# A Small Binder on the Arsenate Reductase ArsC

Let's begin with the surface this binder covers. It is a mixed patch: an exposed strand edge, a loop with acidic and greasy residues side by side, and a stretch of helix. The target is arsenate reductase ArsC from an Armatimonadota bacterium, an enzyme family that reduces arsenate to arsenite. The binder is a 72-residue minibinder.

Nothing here was measured: structures were computed, and the effect of each change was inferred from how a structure prediction model judged the interface.

Target sequence: MEDDKRRLLSGLNVRVRILVLCSGNVARSQMLAGFLRQRAPEGVEVYSAGTKPEARLWPPVVEAMREVGVDLSQERPKGIEAVDGLRFDYVISVCDAAKEACPIWPDPETVRLHRSFPDPRSAENGEKAVRAVRDELRKWADELAATLFAASQKPRAPE

Starting binder: QEVDFEEEMEKFLKELAEKRGGSVLVKNKNGKVTAIYSPENKSFAIGFKYNYGKIPKEELEKYKEEVLKLLQ

Predicted structure:
């Protein structure tokens, strides 16, 4: 009984849920979500999705992320419907198209955050571009982890 | 009478960050981030109840006041 109660309560103890959006869910959103998951403590869940999901991750993304210790080989692009029913504390859009296409989020407590990154697939040298975007996303993930992940850990002060 | 909430809050947060010589990070009493503006990263977030679409200008001013109170 005590173990069953503890198990149920641990399943209900998600403190922070984050959704990362881009258009295809094949490059930028997958990279940022990968870096955020790498940094996420217990109680923090990170999802990614696309507003127009494609069929598979862009292979140079999988390779570039492997080089820095993040395995995306089992990740699949998915649409926003894959996260229906989840409540998010933060929804992060990483391209202007995803920001514009993002539906009105039904929970008014959800914080929408935006920072545009170049599409590495549209660059002349996509291999170099994907690594540049990866490194900028990695730096930003450190900042996001420091600011977003600790938000729900502080005890409430009595008033 | 109505304005775009996100556009006006971004403009407000940008001006506020410039006056403070950097960036703005606003958290509510529970530690949840409710506004970010970082000119260095060009990143932007707002998260208030009724934080999308058109809003009466009078209502927008209430959100600006809330940001200023939380930054004190």

On the target, the strand edge runs from Val111 to Arg115. The loop spans Pro103 to Thr110, the helix offers Trp140, Glu143 and Ala146 to Leu148, and Lys99, Asp89 and Tyr90 complete the patch. The starting binder had no pose on it that could be trusted. In each round, substitutions were made on the reference, meaning the best design so far, and a variant replaced it only if it was predicted to do better.

## The loop at Trp105 and the strand at Arg112

Round one was Phe48Gln, in the binder loop just after its fourth strand. I'd call Phe48Gln a predicted winner for binding the target, and by a large margin, so it became the reference. Phe48 had no reliable contacts to compare. Gln48 lay against the target's Ile104, Trp105, Thr110 and Arg112, its side chain hydrogen-bonded to the backbone of Trp105 and Asp107, and its own backbone paired with Thr110. A likely reason is polarity: glutamine can hydrogen-bond through its side chain, and phenylalanine cannot.

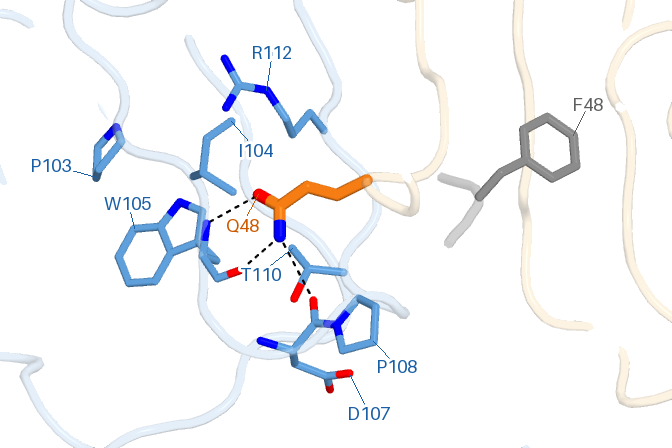
Close-up of Phe48Gln, with the old side chain gray, the new one orange and target residues, including Trp105, Asp107 and Thr110, in blue. In every panel, a dashed line is a polar contact in that particular model; the discussion ignores those that don't recur across predictions.

Round two was Ile46Leu, in the fourth strand. Taken on its own, Ile46Leu appeared to favor binding in the prediction, a plain gain, and it was carried forward. Both residues made the same backbone pairing with the target's Arg112. The one new contact was nearby, where the backbone of the binder's Lys49 paired with Pro108. Leucine and isoleucine are equally greasy and differ only in shape, so the contacts explain little of this gain.

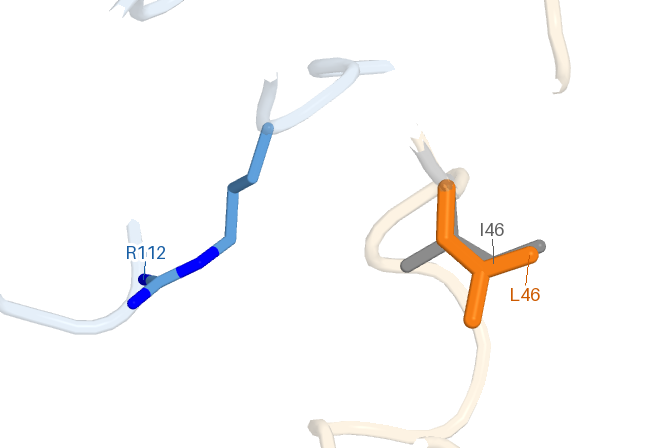
Close-up of Ile46Leu beside the target's Arg112.

## Asp89, Val111 and the binder strands beside them

Round three was Lys32Arg, in a binder loop. In comparison to the reference, the binder carrying Lys32Arg showed a large predicted loss of affinity for the target, so it was set aside. Lys32 had formed a salt bridge with Asp89, rested on Asp89 and Tyr90, and hydrogen-bonded to the backbone of Glu109. Arg32 kept all of that except the contact with Tyr90. The positive charge was preserved, so charge cannot be the reason, and one lost contact seems too little to explain so large a drop.

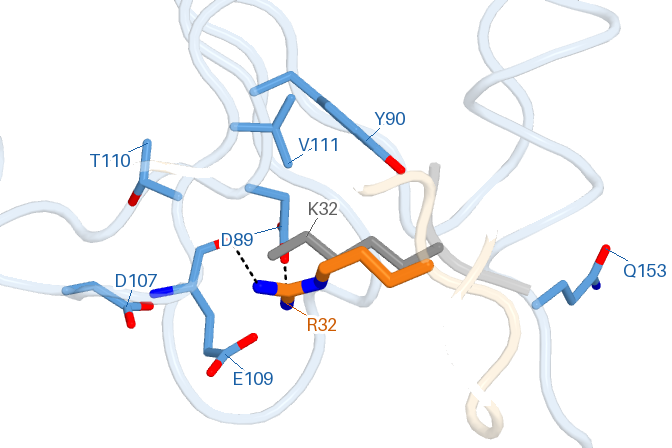
Close-up of Lys32Arg near the target's Asp89, Tyr90 and Glu109.

Round four was Thr34Ser, in the third strand. Predicted affinity for the Thr34Ser variant went down, far down, and the reference stayed. Thr34 had only grazed the target's Val111, and with serine the modelled pose could no longer be trusted. Serine lacks threonine's methyl group, which may have cost a little greasy contact with Val111, but that contact was too slight to account for the whole result.

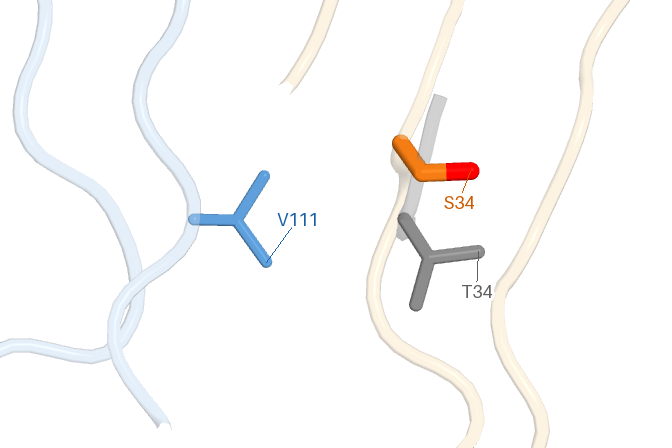
Close-up of Thr34Ser beside the target's Val111.

Round five was Leu46Pro, back in the fourth strand. Once Leu46Pro was made, the predicted interaction with the target was badly undermined, and the change was dropped. Leu46 had paired backbone to backbone with Arg112, and the proline variant gave no dependable pose. Proline is generally a poor fit in a paired strand, which probably matters here.

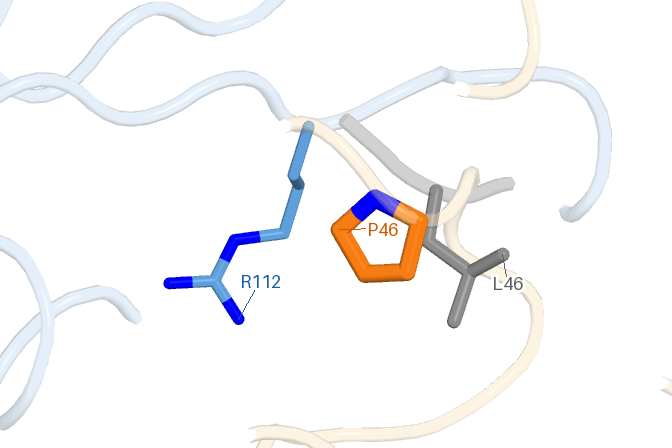
Close-up of Leu46Pro beside the target's Arg112.

Round six was Thr34Asp/Gln48Asn, made together. I'd call the pair a predicted loser for binding the target, by a wide margin, and the reference held. Thr34 had its light touch on Val111, while Gln48 had its hydrogen bonds to Trp105, Asp107 and Thr110. None of this survived in a trustworthy pose. Asparagine keeps the amide but is shorter, so it may not have reached as well. Still, the pair cannot be separated, and position 34 had already proved sensitive by itself.

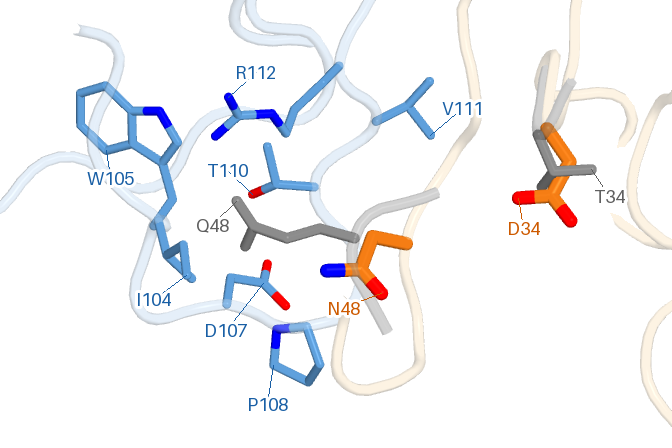
Close-up of Thr34Asp and Gln48Asn, laid onto the earlier design's pose, with the target's Trp105, Asp107, Thr110 and Val111.

## Tyr90 and the turn at Glu109

Round seven was Val33His/Gly47Met, one in a loop and one in the fourth strand. Taken as a pair, Val33His/Gly47Met appeared binding-neutral in the prediction, so the reference was kept. Val33 had hydrogen-bonded to Tyr90 through its backbone and nestled against Tyr90 and Leu148; His33 kept only a hydrogen bond to Tyr90, now from its side chain. Gly47 had brushed Thr110 and Val111, whereas Met47 sat firmly against Glu109 and Val111. The pose also shifted: the binder's Glu40 gained a salt bridge with Lys139, while its Glu6 lost one with Lys99. Gains and losses may simply have offset each other.

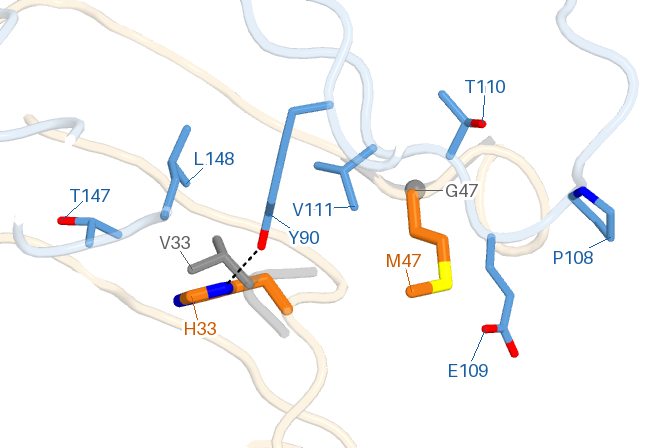
Close-up of Val33His and Gly47Met near the target's Tyr90, Glu109, Val111 and Leu148.

Round eight was Lys32Ile. In comparison to the reference, the binder carrying Lys32Ile showed a large predicted loss of affinity for the target, and it went no further. The lysine's salt bridge with Asp89 and its hydrogen bond to the backbone of Glu109 had no replacement in any reliable pose. Isoleucine is uncharged and greasy, so it could not answer Asp89's negative charge, which is a reasonable part of the explanation.

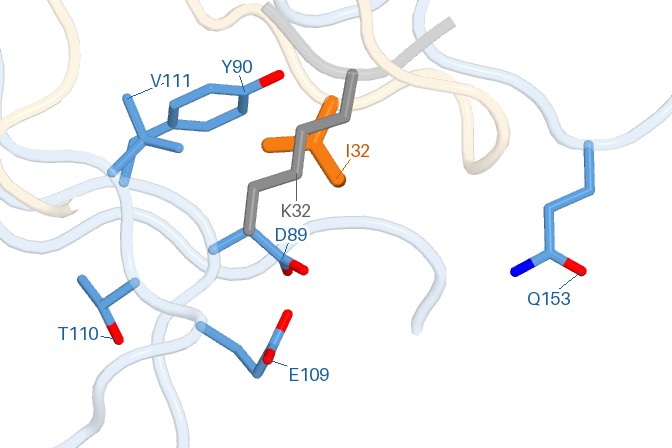
Close-up of Lys32Ile near the target's Asp89, Tyr90 and Glu109.

Round nine was Asn51Leu, in the loop beyond Gln48. Predicted affinity for the Asn51Leu variant went down sharply, and the reference stood. Asn51 had made only marginal contact with Ile104, while Leu51 settled against Arg112. Elsewhere, the binder's Lys49 gained a salt bridge with Glu109, and Lys32 lost its own with Asp89. With contacts moving in both directions, I can't point to a convincing cause.

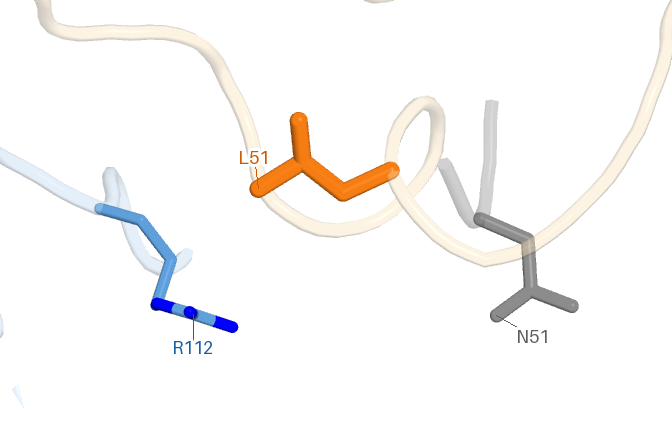
Close-up of Asn51Leu beside the target's Arg112, with the old binder laid onto the new pose.

Round ten was Gly47Pro/Lys49Arg, on either side of Gln48. Once both substitutions were made, the predicted interaction with the target was strengthened, a plain gain, and the pair joined the reference. Pro47 made only glancing contacts with Pro108, Glu109, Thr110 and Val111. Arg49 kept the backbone pairing with Pro108 and added a salt bridge with Glu109. That match of opposite charges may have helped, though the pair was never split. The gain came even though Lys32 lost its salt bridge with Asp89.

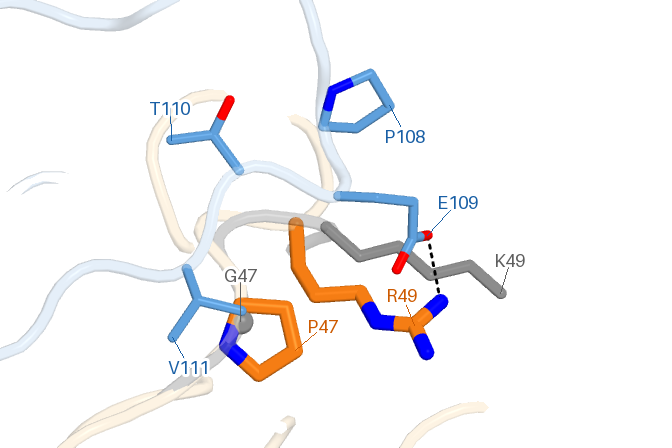
Close-up of Gly47Pro and Lys49Arg near the target's Pro108, Glu109, Thr110 and Val111.

## Ala151, the helix at Thr147 and the strand at His114

Round eleven was Asn30Trp/Gly31Tyr/Tyr52Trp, all in loops. I'd call this trio a predicted loser for binding the target, by a large margin, and the reference was unchanged. Asn30 had lightly touched Ala151 and Ser152, Gly31 had touched Ala151, and Tyr52 had no steady contact. The variant had no credible pose. Two bulky aromatics beside such small target residues may have been too crowded, but the three changes cannot be told apart.

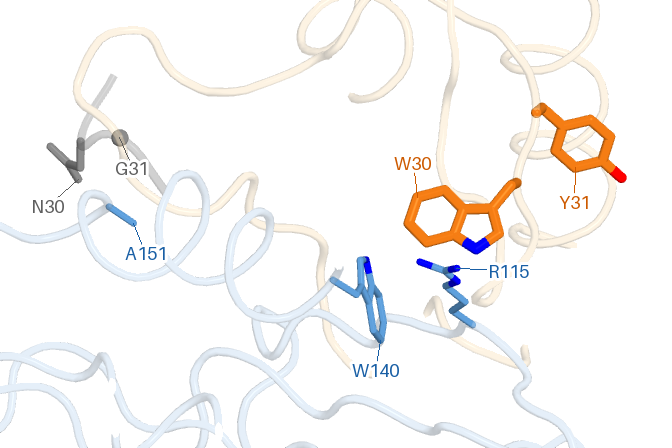
Close-up of Asn30Trp and Gly31Tyr, laid onto the earlier design's pose, with the target's Arg115, Trp140 and Ala151.

Round twelve was Leu25Val/Val33Asn/Asn41Asp. Taken together, these three appeared to disfavor binding strongly in the prediction, and they were not kept. Val25 still rested on Thr147, as Leu25 had. Asn33 gained side-chain hydrogen bonds to Tyr90 and to the backbone of Thr147, but gave up valine's contact with Leu148. Asp41 formed a salt bridge with Arg115, yet replaced a hydrogen bond to Glu143 with a second negative charge close by. That repulsion may have contributed, though no single change can be blamed.

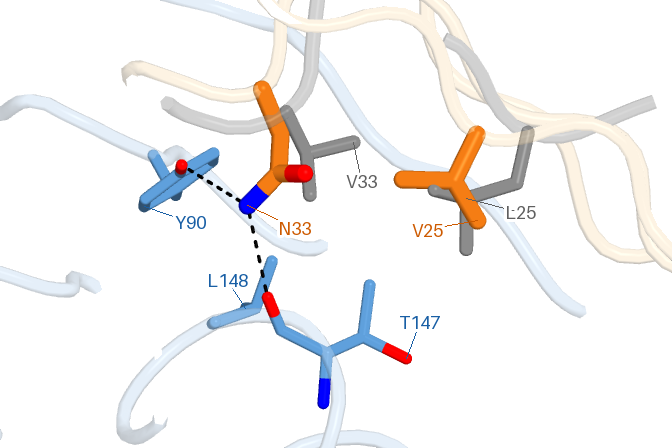
Close-up of Leu25Val and Val33Asn near the target's Tyr90, Thr147 and Leu148.

Round thirteen was Lys27Arg/Ile36Met/Phe44Tyr, across three strands. In comparison to the reference, the binder carrying all three showed a plain predicted gain in affinity for the target, and it became the new reference. Lys27 had hardly met the helix, while Arg27 hydrogen-bonded to the backbone of Thr147. Met36 held the same contact with Leu113 as Ile36. Tyr44 kept phenylalanine's backbone pairing with His114, rested against that residue and added a hydrogen bond to Lys99. The added polar groups on Arg27 and Tyr44 plausibly helped, but the credit belongs to the set.

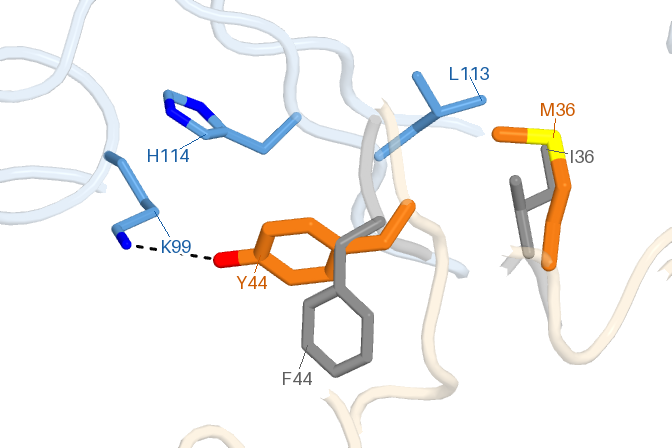
Close-up of Ile36Met and Phe44Tyr near the target's Lys99, Leu113 and His114.

Round fourteen was Arg27Gln/Leu46Ile/Ile55Lys. Predicted affinity for this variant went down, a plain loss, so the reference remained. Gln27 only skimmed Thr147, losing arginine's hydrogen bond. Ile46 kept the backbone pairing with Arg112, and position 55 had no steady contact before or after. The lost hydrogen bond is the clearest change, but two other substitutions came with it.

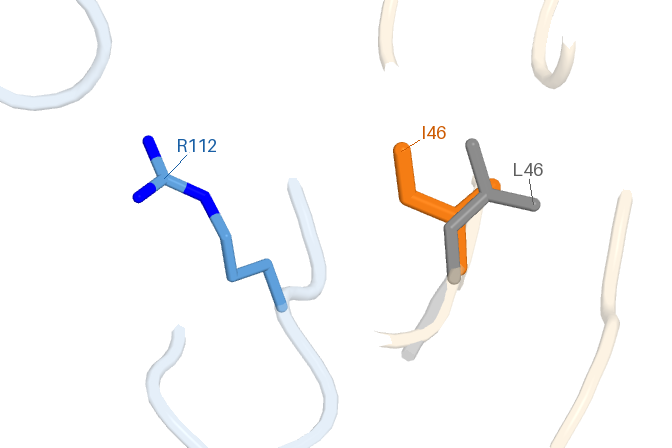
Close-up of Leu46Ile beside the target's Arg112.

## Glu143, Trp140 and Arg115

Round fifteen was Ser23Lys/Asn51Ala. Once the two were made, the predicted interaction with the target was preserved much as in the reference, which was kept. Ser23 had no steady contact, whereas Lys23 formed a salt bridge with Glu143 and a hydrogen bond to Thr147. Ala51 traded a faint contact with Ile104 for a faint one with Arg112. The new charge pairing looked attractive, and the contacts don't show why it brought no gain.

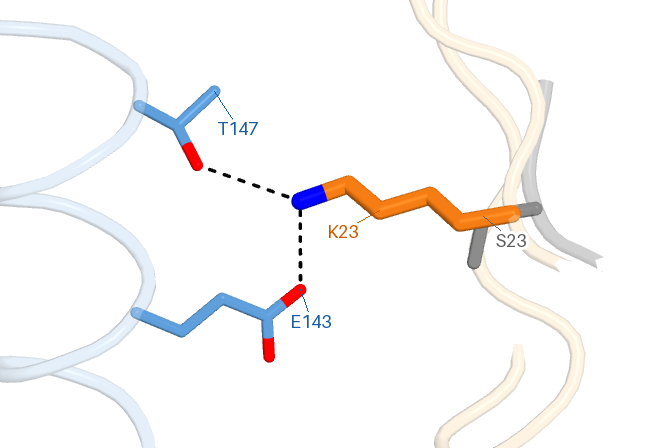
Close-up of Ser23Lys near the target's Glu143 and Thr147.

Round sixteen was Lys32Arg/Ser43Pro/Gln48Phe. I'd call this set a predicted loser for binding the target, again by a large margin, and it was discarded. In the reference, Lys32 touched Asp89 and Tyr90, Ser43 lay against Arg115 and Trp140, and Gln48 hydrogen-bonded to Trp105, Asp107 and Thr110. No dependable pose remained. Phenylalanine's side chain cannot replace glutamine's hydrogen bonds, which probably contributed, but Lys32Arg had already done badly alone.

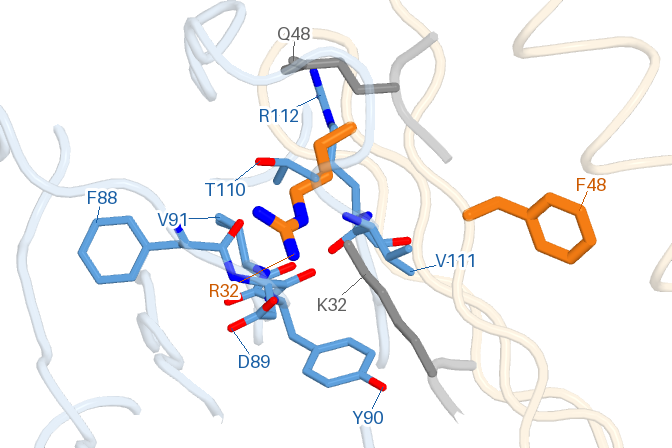
Close-up of Lys32Arg and Gln48Phe, laid onto the earlier design's pose, with the target's Asp89, Tyr90, Thr110 and Arg112.

Round seventeen was Ser43Ala, in the fourth strand. Taken on its own, Ser43Ala appeared to be binding-neutral in the prediction, so the reference stayed. Ala43 kept its contact with Arg115 but lost the one with Trp140. Nearby, the binder's Asn41 gained hydrogen bonds to Arg115, while Arg49 lost its salt bridge with Glu109. Serine and alanine are both small, which fits the small effect.

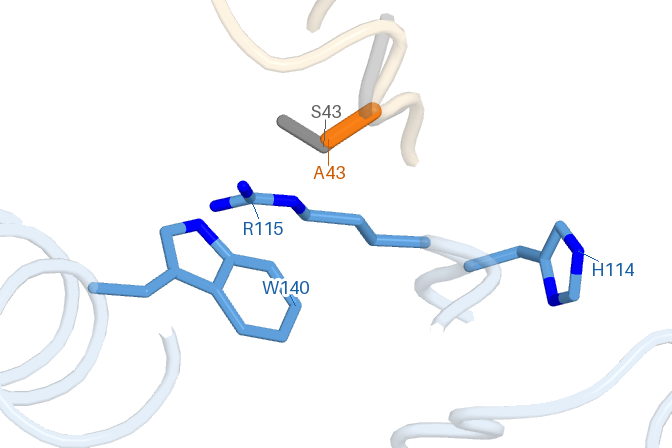
Close-up of Ser43Ala near the target's His114, Arg115 and Trp140.

Round eighteen was Glu6Trp/Leu46Thr, in the first helix and the fourth strand. In comparison to the reference, the binder carrying both showed a large predicted loss of affinity for the target, and it was not adopted. Glu6 had formed a salt bridge with Lys99; Trp6 rested on Lys99 and Arg112 instead. Thr46 still paired with Arg112 through its backbone. Tryptophan has no negative charge to offer Lys99, a possible factor, but the two changes were not separated.

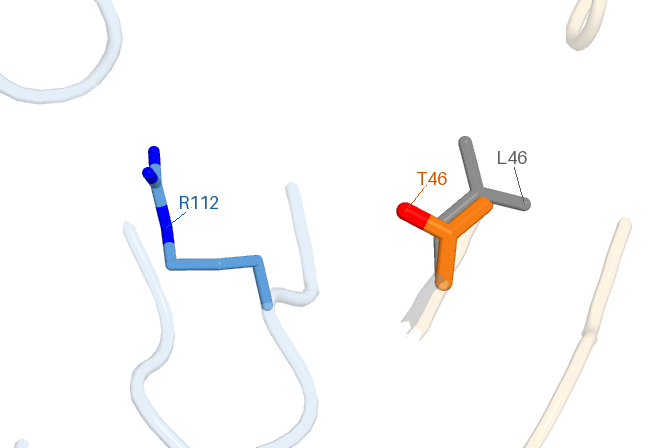
Close-up of Leu46Thr beside the target's Arg112.

## What this target wants from a binder

The overall best was the design from round thirteen, predicted to be far better than the starting binder, with a confident modelled interface.

Final binder: QEVDFEEEMEKFLKELAEKRGGSVLVRNKNGKVTAMYSPENKSYALPQRYNYGKIPKEELEKYKEEVLKLLQ

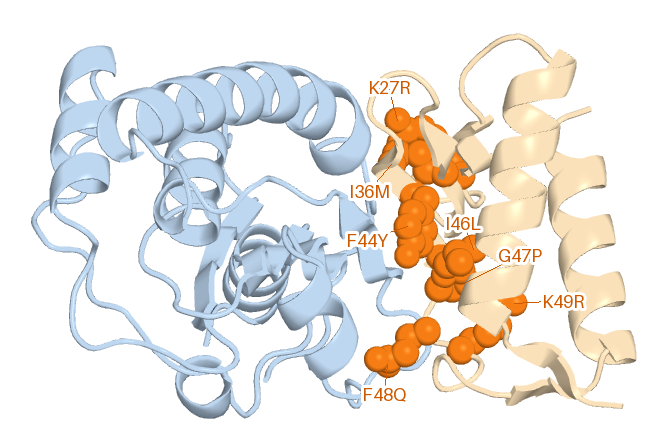
The whole final complex, with the target pale blue, the binder pale orange and the side chains that differ from the start shown as orange spheres.

The predictions favored, above all, a glutamine at binder position 48, where its side chain can hydrogen-bond to the backbone of the target's Trp105 and Asp107. Phenylalanine fared badly there, and asparagine did in the one pair that carried it.

At position 46 they favored leucine on a strand that pairs with Arg112. Proline was heavily penalized, while isoleucine was mildly worse alone. Threonine failed only in company, and the contacts never showed why leucine was best.

Position 32 called for lysine, close to Asp89, Tyr90 and Glu109. Neither isoleucine nor even arginine substituted for it. Position 34 called for threonine, despite its slight contact.

Other lessons are more tentative, because the changes came in groups. Arginine at 49 near Glu109, arginine at 27 near Thr147, and tyrosine at 44 near Lys99 and His114 all came in with predicted gains. Glutamic acid at 6 suits Lys99 by charge. Position 43 tolerated serine or alanine equally well.

As for what to avoid, the predictions argued against leucine at 51 and against the aromatic trio at 30, 31 and 52. They also give reason for caution about a negative charge at 41, close to Glu143. And an extra salt bridge, like the one from Lys23, was no guarantee of a predicted gain.